Mutational analysis of an antibody Fv against a CHY-type domain

The surface covered by the binder lay on a CHY-type domain-containing protein from yeast. It comprised a helical stretch near the C-terminus, presenting a lysine, a leucine and an aspartate, together with the flanking loops and a loop from near the N-terminus.

Target sequence: MVTVYGAVVDSATRCVHYHTDVDIIAIKFKCCGRYFPCFQCHNEERGHEVERWNWKDLENEEVVLCGSCKKELTFSEYNDGQAQCKFCSAQFNPKCALHYDLYFDLKKETQ

Starting Fv: VH: EVQLVESGGGLMRPGGSLKLSCAASGFTFSENAMSWVRQTPEKRLEWVAYITGGGDFQYYADTEKGRFTISRDNAKNTLYLQLSSLKIEDTAMYYCVRVDFDDPFIEYWGQGTSVTVSS VL: DIKMTQSPSSMYASLGERVTFTCKASQDIVNYISWFQQRPGKSPKTLIYRNSELLDGVPSRFSGSGSGQDYSLTISSLEYEDMGVYFCLQDLALRDTFGGGTKLELK

Computed backbone of the complex, before any changes:
Amino acid sequence: MVTVYGAVVDSATRCVHYHTDVDIIAIKFKCCGRYFPCFQCHNEERGHEVERWNWKDLENEEVVLCGSCKKELTFSEYNDGQAQCKFCSAQFNPKCALHYDLYFDLKKETQ
Amino acid sequence: EVQLVESGGGLMRPGGSLKLSCAASGFTFSENAMSWVRQTPEKRLEWVAYITGGGDFQYYADTEKGRFTISRDNAKNTLYLQLSSLKIEDTAMYYCVRVDFDDPFIEYWGQGTSVTVSS
Amino acid sequence: DIKMTQSPSSMYASLGERVTFTCKASQDIVNYISWFQQRPGKSPKTLIYRNSELLDGVPSRFSGSGSGQDYSLTISSLEYEDMGVYFCLQDLALRDTFGGGTKLELK
């Protein structure tokens, strides 16, 4: 059973900041090794700066939790799924992609 | 006083290339995702591209089919759109758009810069 | 892609009237709809996001409502400055799509 921290409001990992029908993921933060529903949940509970996952860590680590089926996904499994869970087909919020810079550093592709 | 000022539009022939710029001021540019949206002569609005605040991730509409590149220089507070292999149907007013940080939605529109492609 | 349909393409109203714009999505968009106003010769201006959230500085006479596939923008009492074209946008999908717009003209 994977523990989700922060201001969680239901079992699908919705939080006080994001709780639409599609806000059903949690993200593991590299800096503390814990799942939070969003960046703001992490920052309100933790007093440290976020450390982003680098490209090498992303290949070897599950970093997204599906709130519907409770399966953990790698970044690749999550990102390639077109905003749907690879395992249960639950719909995710595609706009999370506009926040990827908060969590992930893919400098290998840009350097 | 958020300001977004586009430039670099003009009259081009099909097959040409053009680089649009958007000078941003009045906010911490690197925090916001940005977008380009265009308005055709028929007044239809079409989303073109998104780029994340750090610039590491870009997303494109299918209609450009790899002909356009969105980029940003956070040290210069400038957003760019490189248009290549221009077609007559790329004729439009191109708008620089700020995306809200917390709840990503199209929040603030620039003045626009006009691109006309004709033979 | 999610299709957004706005109809009619034009409507007429008198000052002080209640005006309602409609937008239909090709699928449930979970209230991920924004509304924009474009006055003649100007760039678009965002009025509403997430169906019902009014941006700062937008007059309270504007409101958004609806759910599922059917959404509306309402002006409770039309003012002269409200003339222009109104667009909806779905932003549930990362590949955003706009409606075709409805032009509001003075009767």

All structures and changes in binding described here came from prediction, not measurement. Binder residues are marked HC (heavy chain) or LC (light chain), unmarked residues belong to the target, and numbering is sequential along each chain.

At the outset, the second HC loop surrounded Asp101, both chains packed against Leu98, and LC Asp96 formed a salt bridge with Lys95. The first LC loop covered Thr20 to Val22. Each design was made from, and compared with, the best sequence so far, termed the parent sequence. Its mutations were kept only if it ranked better.

(1) HC p.Asp56Tyr/LC p.Asp91Asn/LC p.Leu92Phe ranked worse than the starting sequence. HC Tyr56 exchanged a salt bridge to Arg52 for packing against Asp101, Asp105 and Lys107, while LC Asn91 only grazed Lys95, on which the aspartate had rested. LC Phe92 kept the contact with Val22 and also reached Gln91 and Pro94. The loss could not be assigned to any one mutation.

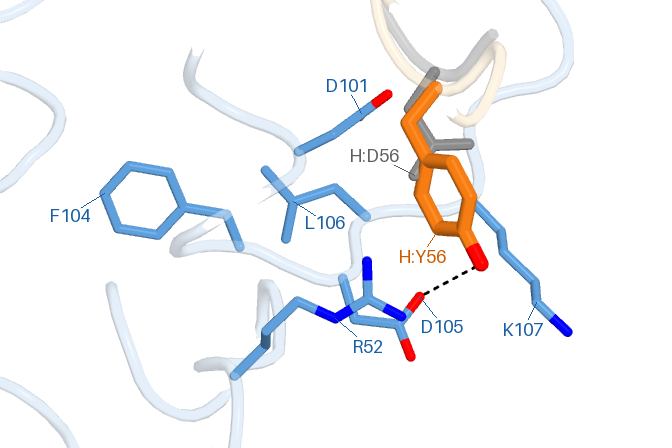
HC p.Asp56Tyr near Arg52, Asp101, Asp105 and Lys107, with the old side chain gray, the new one orange and target residues blue. Throughout, dashed lines are the polar contacts of just the one model drawn; only those that persist from model to model count as bonds in the text.

(2) HC p.Gly53Met left the ranking essentially unchanged and was not retained. The backbone hydrogen bond to Asp101 persisted, and the methionine lay against Asp101 and Leu102. Elsewhere, LC Asp91 gained a salt bridge to Lys95 and HC Thr52 stopped packing against Asp101. The position apparently had room for a side chain without needing one.

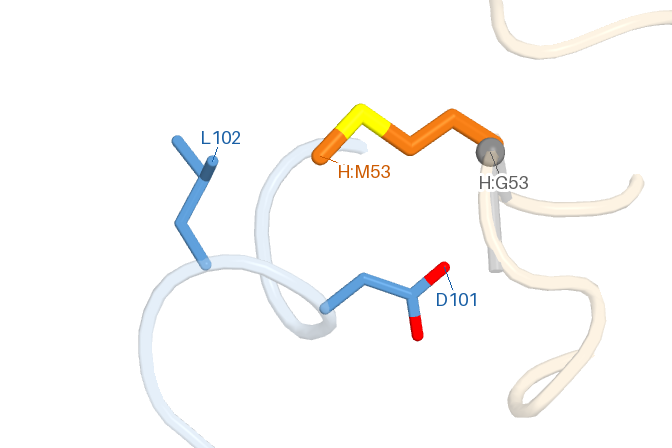
HC p.Gly53Met beside target Asp101 and Leu102.

(3) HC p.Tyr59Asn/HC p.Phe101His/LC p.Tyr32Arg produced a large predicted loss. In the parent sequence, HC Tyr59 had covered Ala97 and Leu98, HC Phe101 had touched Leu102, and LC Tyr32 had hydrogen-bonded to Thr20 and Asn93. The mutant could not be placed reliably on the target, so its contacts were unknown. Making three aromatic positions more polar may have removed too much packing.

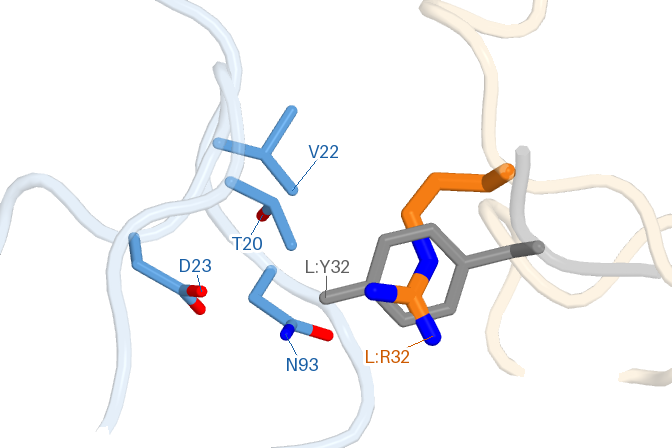
LC p.Tyr32Arg with target Thr20, Val22 and Asn93.

(4) HC p.Asp102His/LC p.Val30Ile gave a predicted gain and became the parent sequence. In the third HC loop, histidine preserved the aspartate's backbone hydrogen bond to Tyr18. LC Ile30 only brushed Asp21, Val22 and Gln91, whereas valine had packed against Asp21, and LC Tyr32 lost its bond to Asn93. These contacts did not explain the gain.

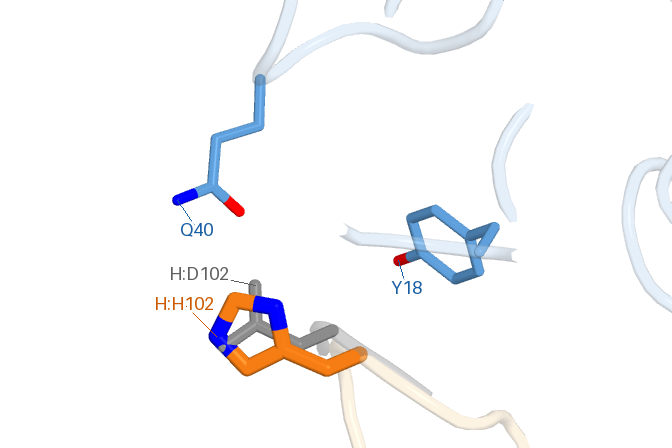
HC p.Asp102His with target Tyr18 and Gln40.

(5) HC p.Ala33Val/HC p.Gly54Asn/LC p.Leu92Phe ranked better, and all three mutations were carried forward. HC Val33, in the first HC loop, stayed on Leu98, and HC Asn54 added packing to an existing backbone bond with Asp101. In the third LC loop, a leucine that now scarcely reached the target gave way to a ring lying against Val22, Gln91 and Pro94. LC Tyr32 also recovered its bond to Asn93. Fuller packing was a plausible cause, although the individual contributions were unresolved.

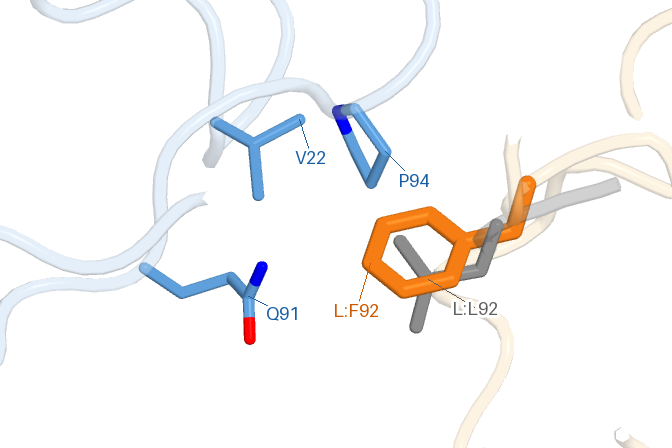
LC p.Leu92Phe beside target Val22, Gln91 and Pro94.

(6) HC p.Thr52Phe/LC p.Tyr32Thr/LC p.Ala93Asp ranked far worse. HC Phe52 still met Leu98 and Asp101 but lacked the hydroxyl that had bonded to the latter, and HC Asn54 lost its backbone bond to the same aspartate. LC Thr32 no longer reached Thr20 or Asn93, and LC Asp93 gave up a backbone bond to Lys95. Disruption at several sites together probably accounted for the size of the loss.

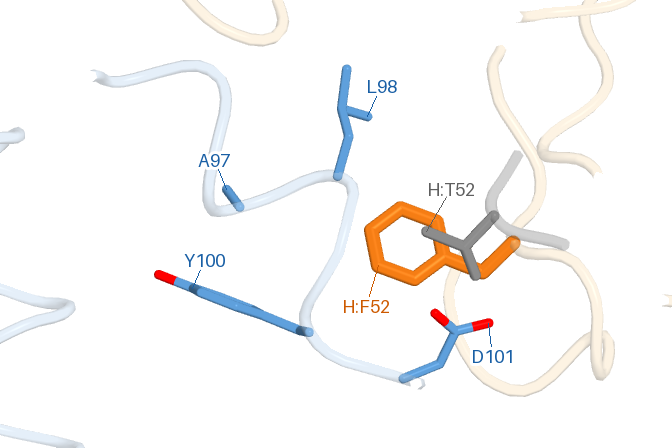
HC p.Thr52Phe with target Leu98 and Asp101.

(7) HC p.Gly53Ile was neutral in the ranking, and the parent sequence stood. Like methionine before it, isoleucine kept the backbone hydrogen bond to Asp101 and added packing there. This suggested that the useful interaction came from the main chain, which glycine already supplied.

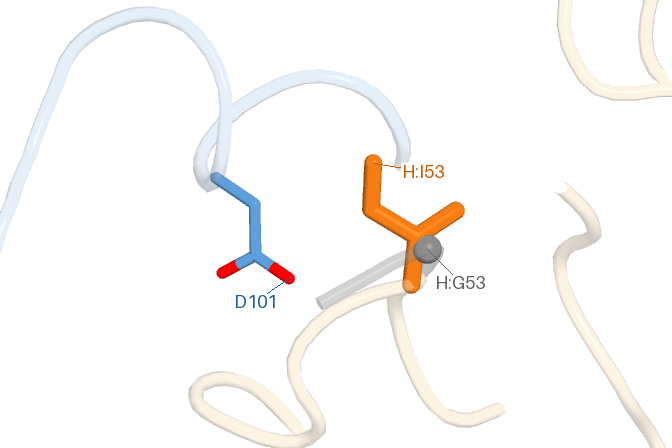
HC p.Gly53Ile next to target Asp101.

(8) LC p.Ile30Gly/LC p.Asp91Glu led to a predicted loss. Glycine removed the slight contacts with Asp21 and Val22, while glutamate preserved both the negative charge and the backbone bond to Lys95. Other contacts also disappeared: HC Tyr50 with Lys95, LC Tyr32 with Asn93, and LC Phe92 with Pro94. Either a more flexible loop or a longer acidic side chain might have unsettled these residues.

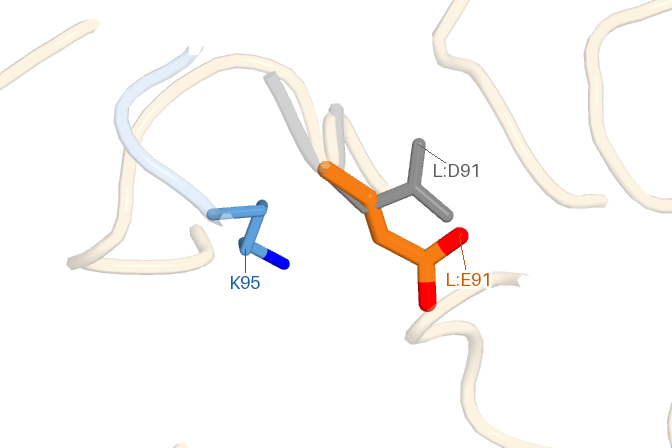
LC p.Asp91Glu next to target Lys95.

(9) With HC p.Asp56Gly/LC p.Leu94Met, the design ranked worse. HC Gly56 forfeited salt bridges to Arg52 and Lys107. LC Met94 remained against Lys95 and Leu98 but lost the leucine's contact with Ala97. Lys95 also lost its packing with HC Pro104 and its hydrogen bond to the LC Ala93 backbone.

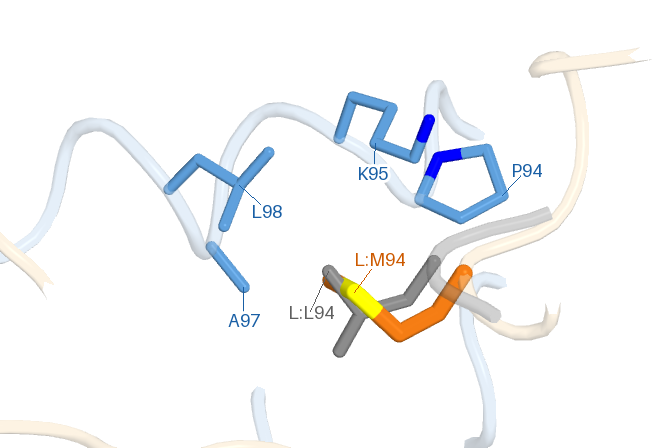
LC p.Leu94Met with target Lys95, Ala97 and Leu98.

(10) HC p.Asp56Gly alone made no appreciable difference to the ranking and was not adopted. The salt bridges to Arg52 and Lys107 disappeared, but so did the close approach to the like-charged Asp105, and these effects may have cancelled. The preceding loss therefore pointed to LC p.Leu94Met, perhaps because branched leucine fitted the helix better than flexible methionine.

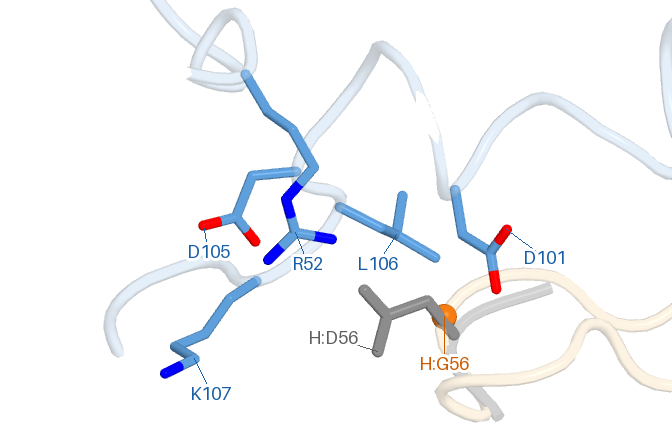
HC p.Asp56Gly with target Arg52, Asp105 and Lys107.

(11) HC p.Phe57Tyr/HC p.Phe101Val/LC p.Ile30Val ranked about level with the parent sequence, which was kept. HC Tyr57 maintained the ring's packing against Tyr100, Asp101 and Leu106 and added a hydrogen bond to the Phe104 backbone, without evident net benefit. The other two positions were peripheral both before and after, HC Val101 just reaching His99 and LC Val30 skimming Asp21 and Val22.

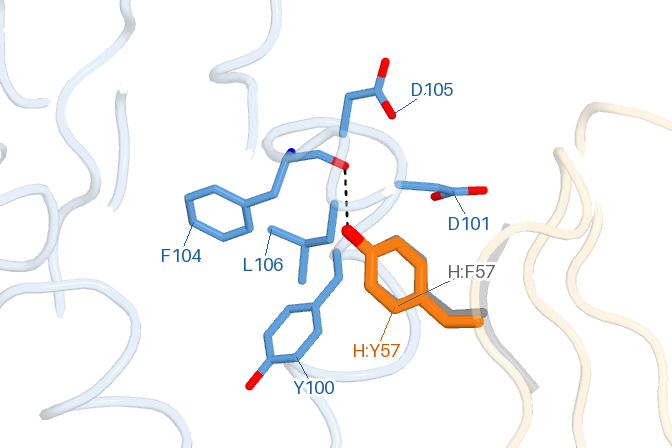
HC p.Phe57Tyr among target Tyr100, Asp101, Phe104 and Leu106.

(12) For HC p.Asp56His/LC p.Tyr32Gly/LC p.Leu94Lys, the predicted loss was large. HC His56 replaced the salt bridges with hydrogen bonds to Asp105 and the Leu106 backbone. LC Gly32, however, left Thr20 and Asn93 behind, and LC Lys94 abandoned Ala97 and Leu98, retaining only marginal contact with Pro94 and Lys95. HC Thr52 also lost its bond to Asp101. Removal of the ring and a positive charge beside Lys95 were both likely liabilities.

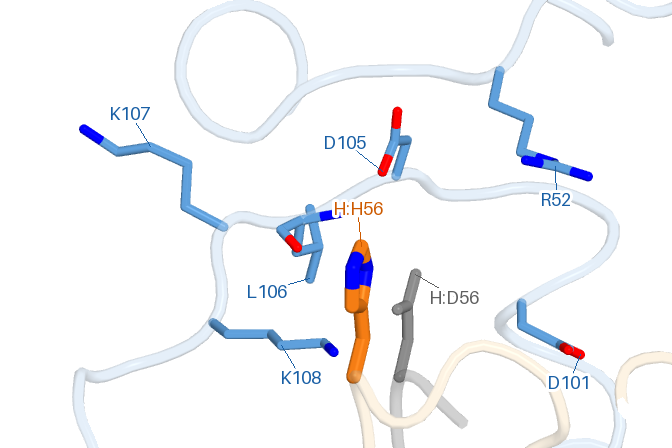
HC p.Asp56His with target Arg52, Asp105, Leu106 and Lys107.

(13) LC p.Tyr32Phe yielded a predicted gain and was incorporated into the parent sequence. Without the hydroxyl, the hydrogen bonds to Thr20 and Asn93 were lost, but the ring stayed on Thr20 and now also lay against Val22. A polar group must shed water to enter an interface, and the tyrosine's bonds may not have repaid that cost. As a single mutation, this change could be credited with the gain.

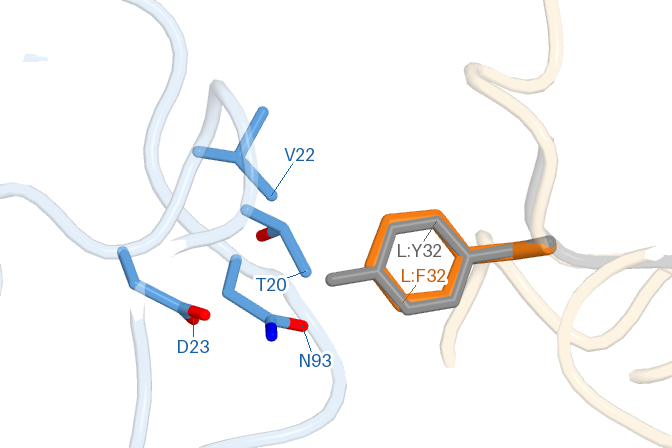
LC p.Tyr32Phe beside target Thr20, Val22 and Asn93.

(14) HC p.Tyr50Phe brought neither a predicted gain nor a loss, and tyrosine was retained. Both rings packed against Lys95 and Leu98 from the second HC loop. The hydroxyl thus appeared dispensable here, although its removal offered no advantage.

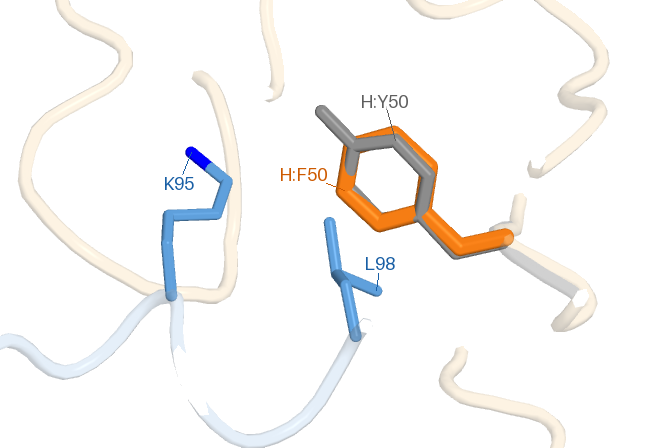
HC p.Tyr50Phe with target Lys95 and Leu98.

(15) HC p.Asn54Glu/HC p.Pro104Leu/LC p.Phe32Tyr ranked worse. HC Glu54 kept the asparagine's contacts but placed a negative charge near Asp101, and HC Leu104 added His99 to the proline's contacts with Lys95 and Leu98. LC Tyr32 regained its hydrogen bonds at the expense of packing against Val22. This reversal of a favorable mutation probably contributed, leaving the effects of the HC mutations uncertain.

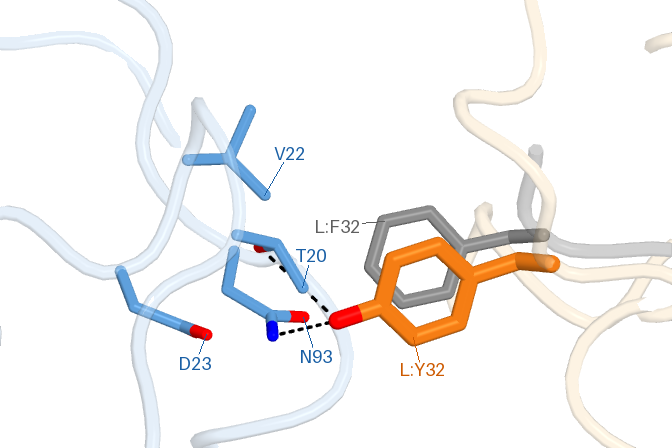
LC p.Phe32Tyr with target Thr20, Val22 and Asn93.

(16) HC p.Phe57Val/HC p.Asp103Asn/LC p.Phe32Asn resulted in a predicted loss. HC Val57 no longer met Tyr100 or Asp101 and hardly reached Leu106, while LC Asn32 lost hold of Thr20 and Val22. HC residue 103 made no stable target contact in either form, although neighboring HC His102 ceased to pack against Tyr18. Removal of the two aromatic rings was the simplest interpretation.

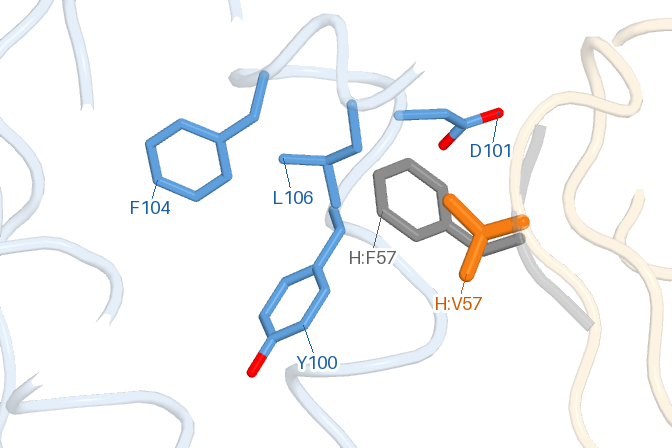
HC p.Phe57Val with target Tyr100, Asp101 and Leu106.

Design 13 was the best overall, ranking far better than the start and having a confidently predicted interface. It carried HC p.Ala33Val/HC p.Gly54Asn/HC p.Asp102His and LC p.Val30Ile/LC p.Tyr32Phe/LC p.Leu92Phe.

Final Fv: VH: EVQLVESGGGLMRPGGSLKLSCAASGFTFSENVMSWVRQTPEKRLEWVAYITGNGDFQYYADTEKGRFTISRDNAKNTLYLQLSSLKIEDTAMYYCVRVDFHDPFIEYWGQGTSVTVSS VL: DIKMTQSPSSMYASLGERVTFTCKASQDIINFISWFQQRPGKSPKTLIYRNSELLDGVPSRFSGSGSGQDYSLTISSLEYEDMGVYFCLQDFALRDTFGGGTKLELK

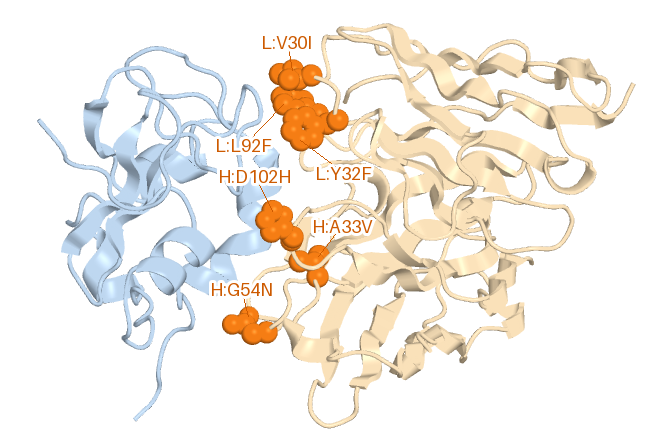
The final complex, with the target pale blue, the binder pale orange and side chains that differ from the start as orange spheres.

Taken together, the predictions favored nonpolar packing around Leu98, supplied by HC Val33, HC Tyr50, HC Tyr59, HC Pro104 and LC Leu94, with polar anchors on either side. Asp101 was held by the HC Thr52 hydroxyl and the backbone of HC residues 53 and 54, and Lys95 by LC Asp96 and the backbone of LC residues 91 and 93. Around this core, the clearest preference was for phenylalanine at LC position 32. An aromatic ring at HC position 57, LC Phe92 against Val22 and Pro94, and HC His102 against Tyr18 also characterized the better-ranked designs, although these positions were only varied in combination.

Designs ranked worse when they replaced the rings at LC position 32 or HC position 57 with small or charged residues, or altered HC Thr52, LC Asp91 or LC Leu94, in each case alongside other mutations. Extra bulk at HC position 53 and the salt bridges at HC position 56 offered no net predicted benefit. On this surface, the predictions favored preserving the polar anchors and fitting hydrophobic side chains closely around them over accumulating further polar contacts.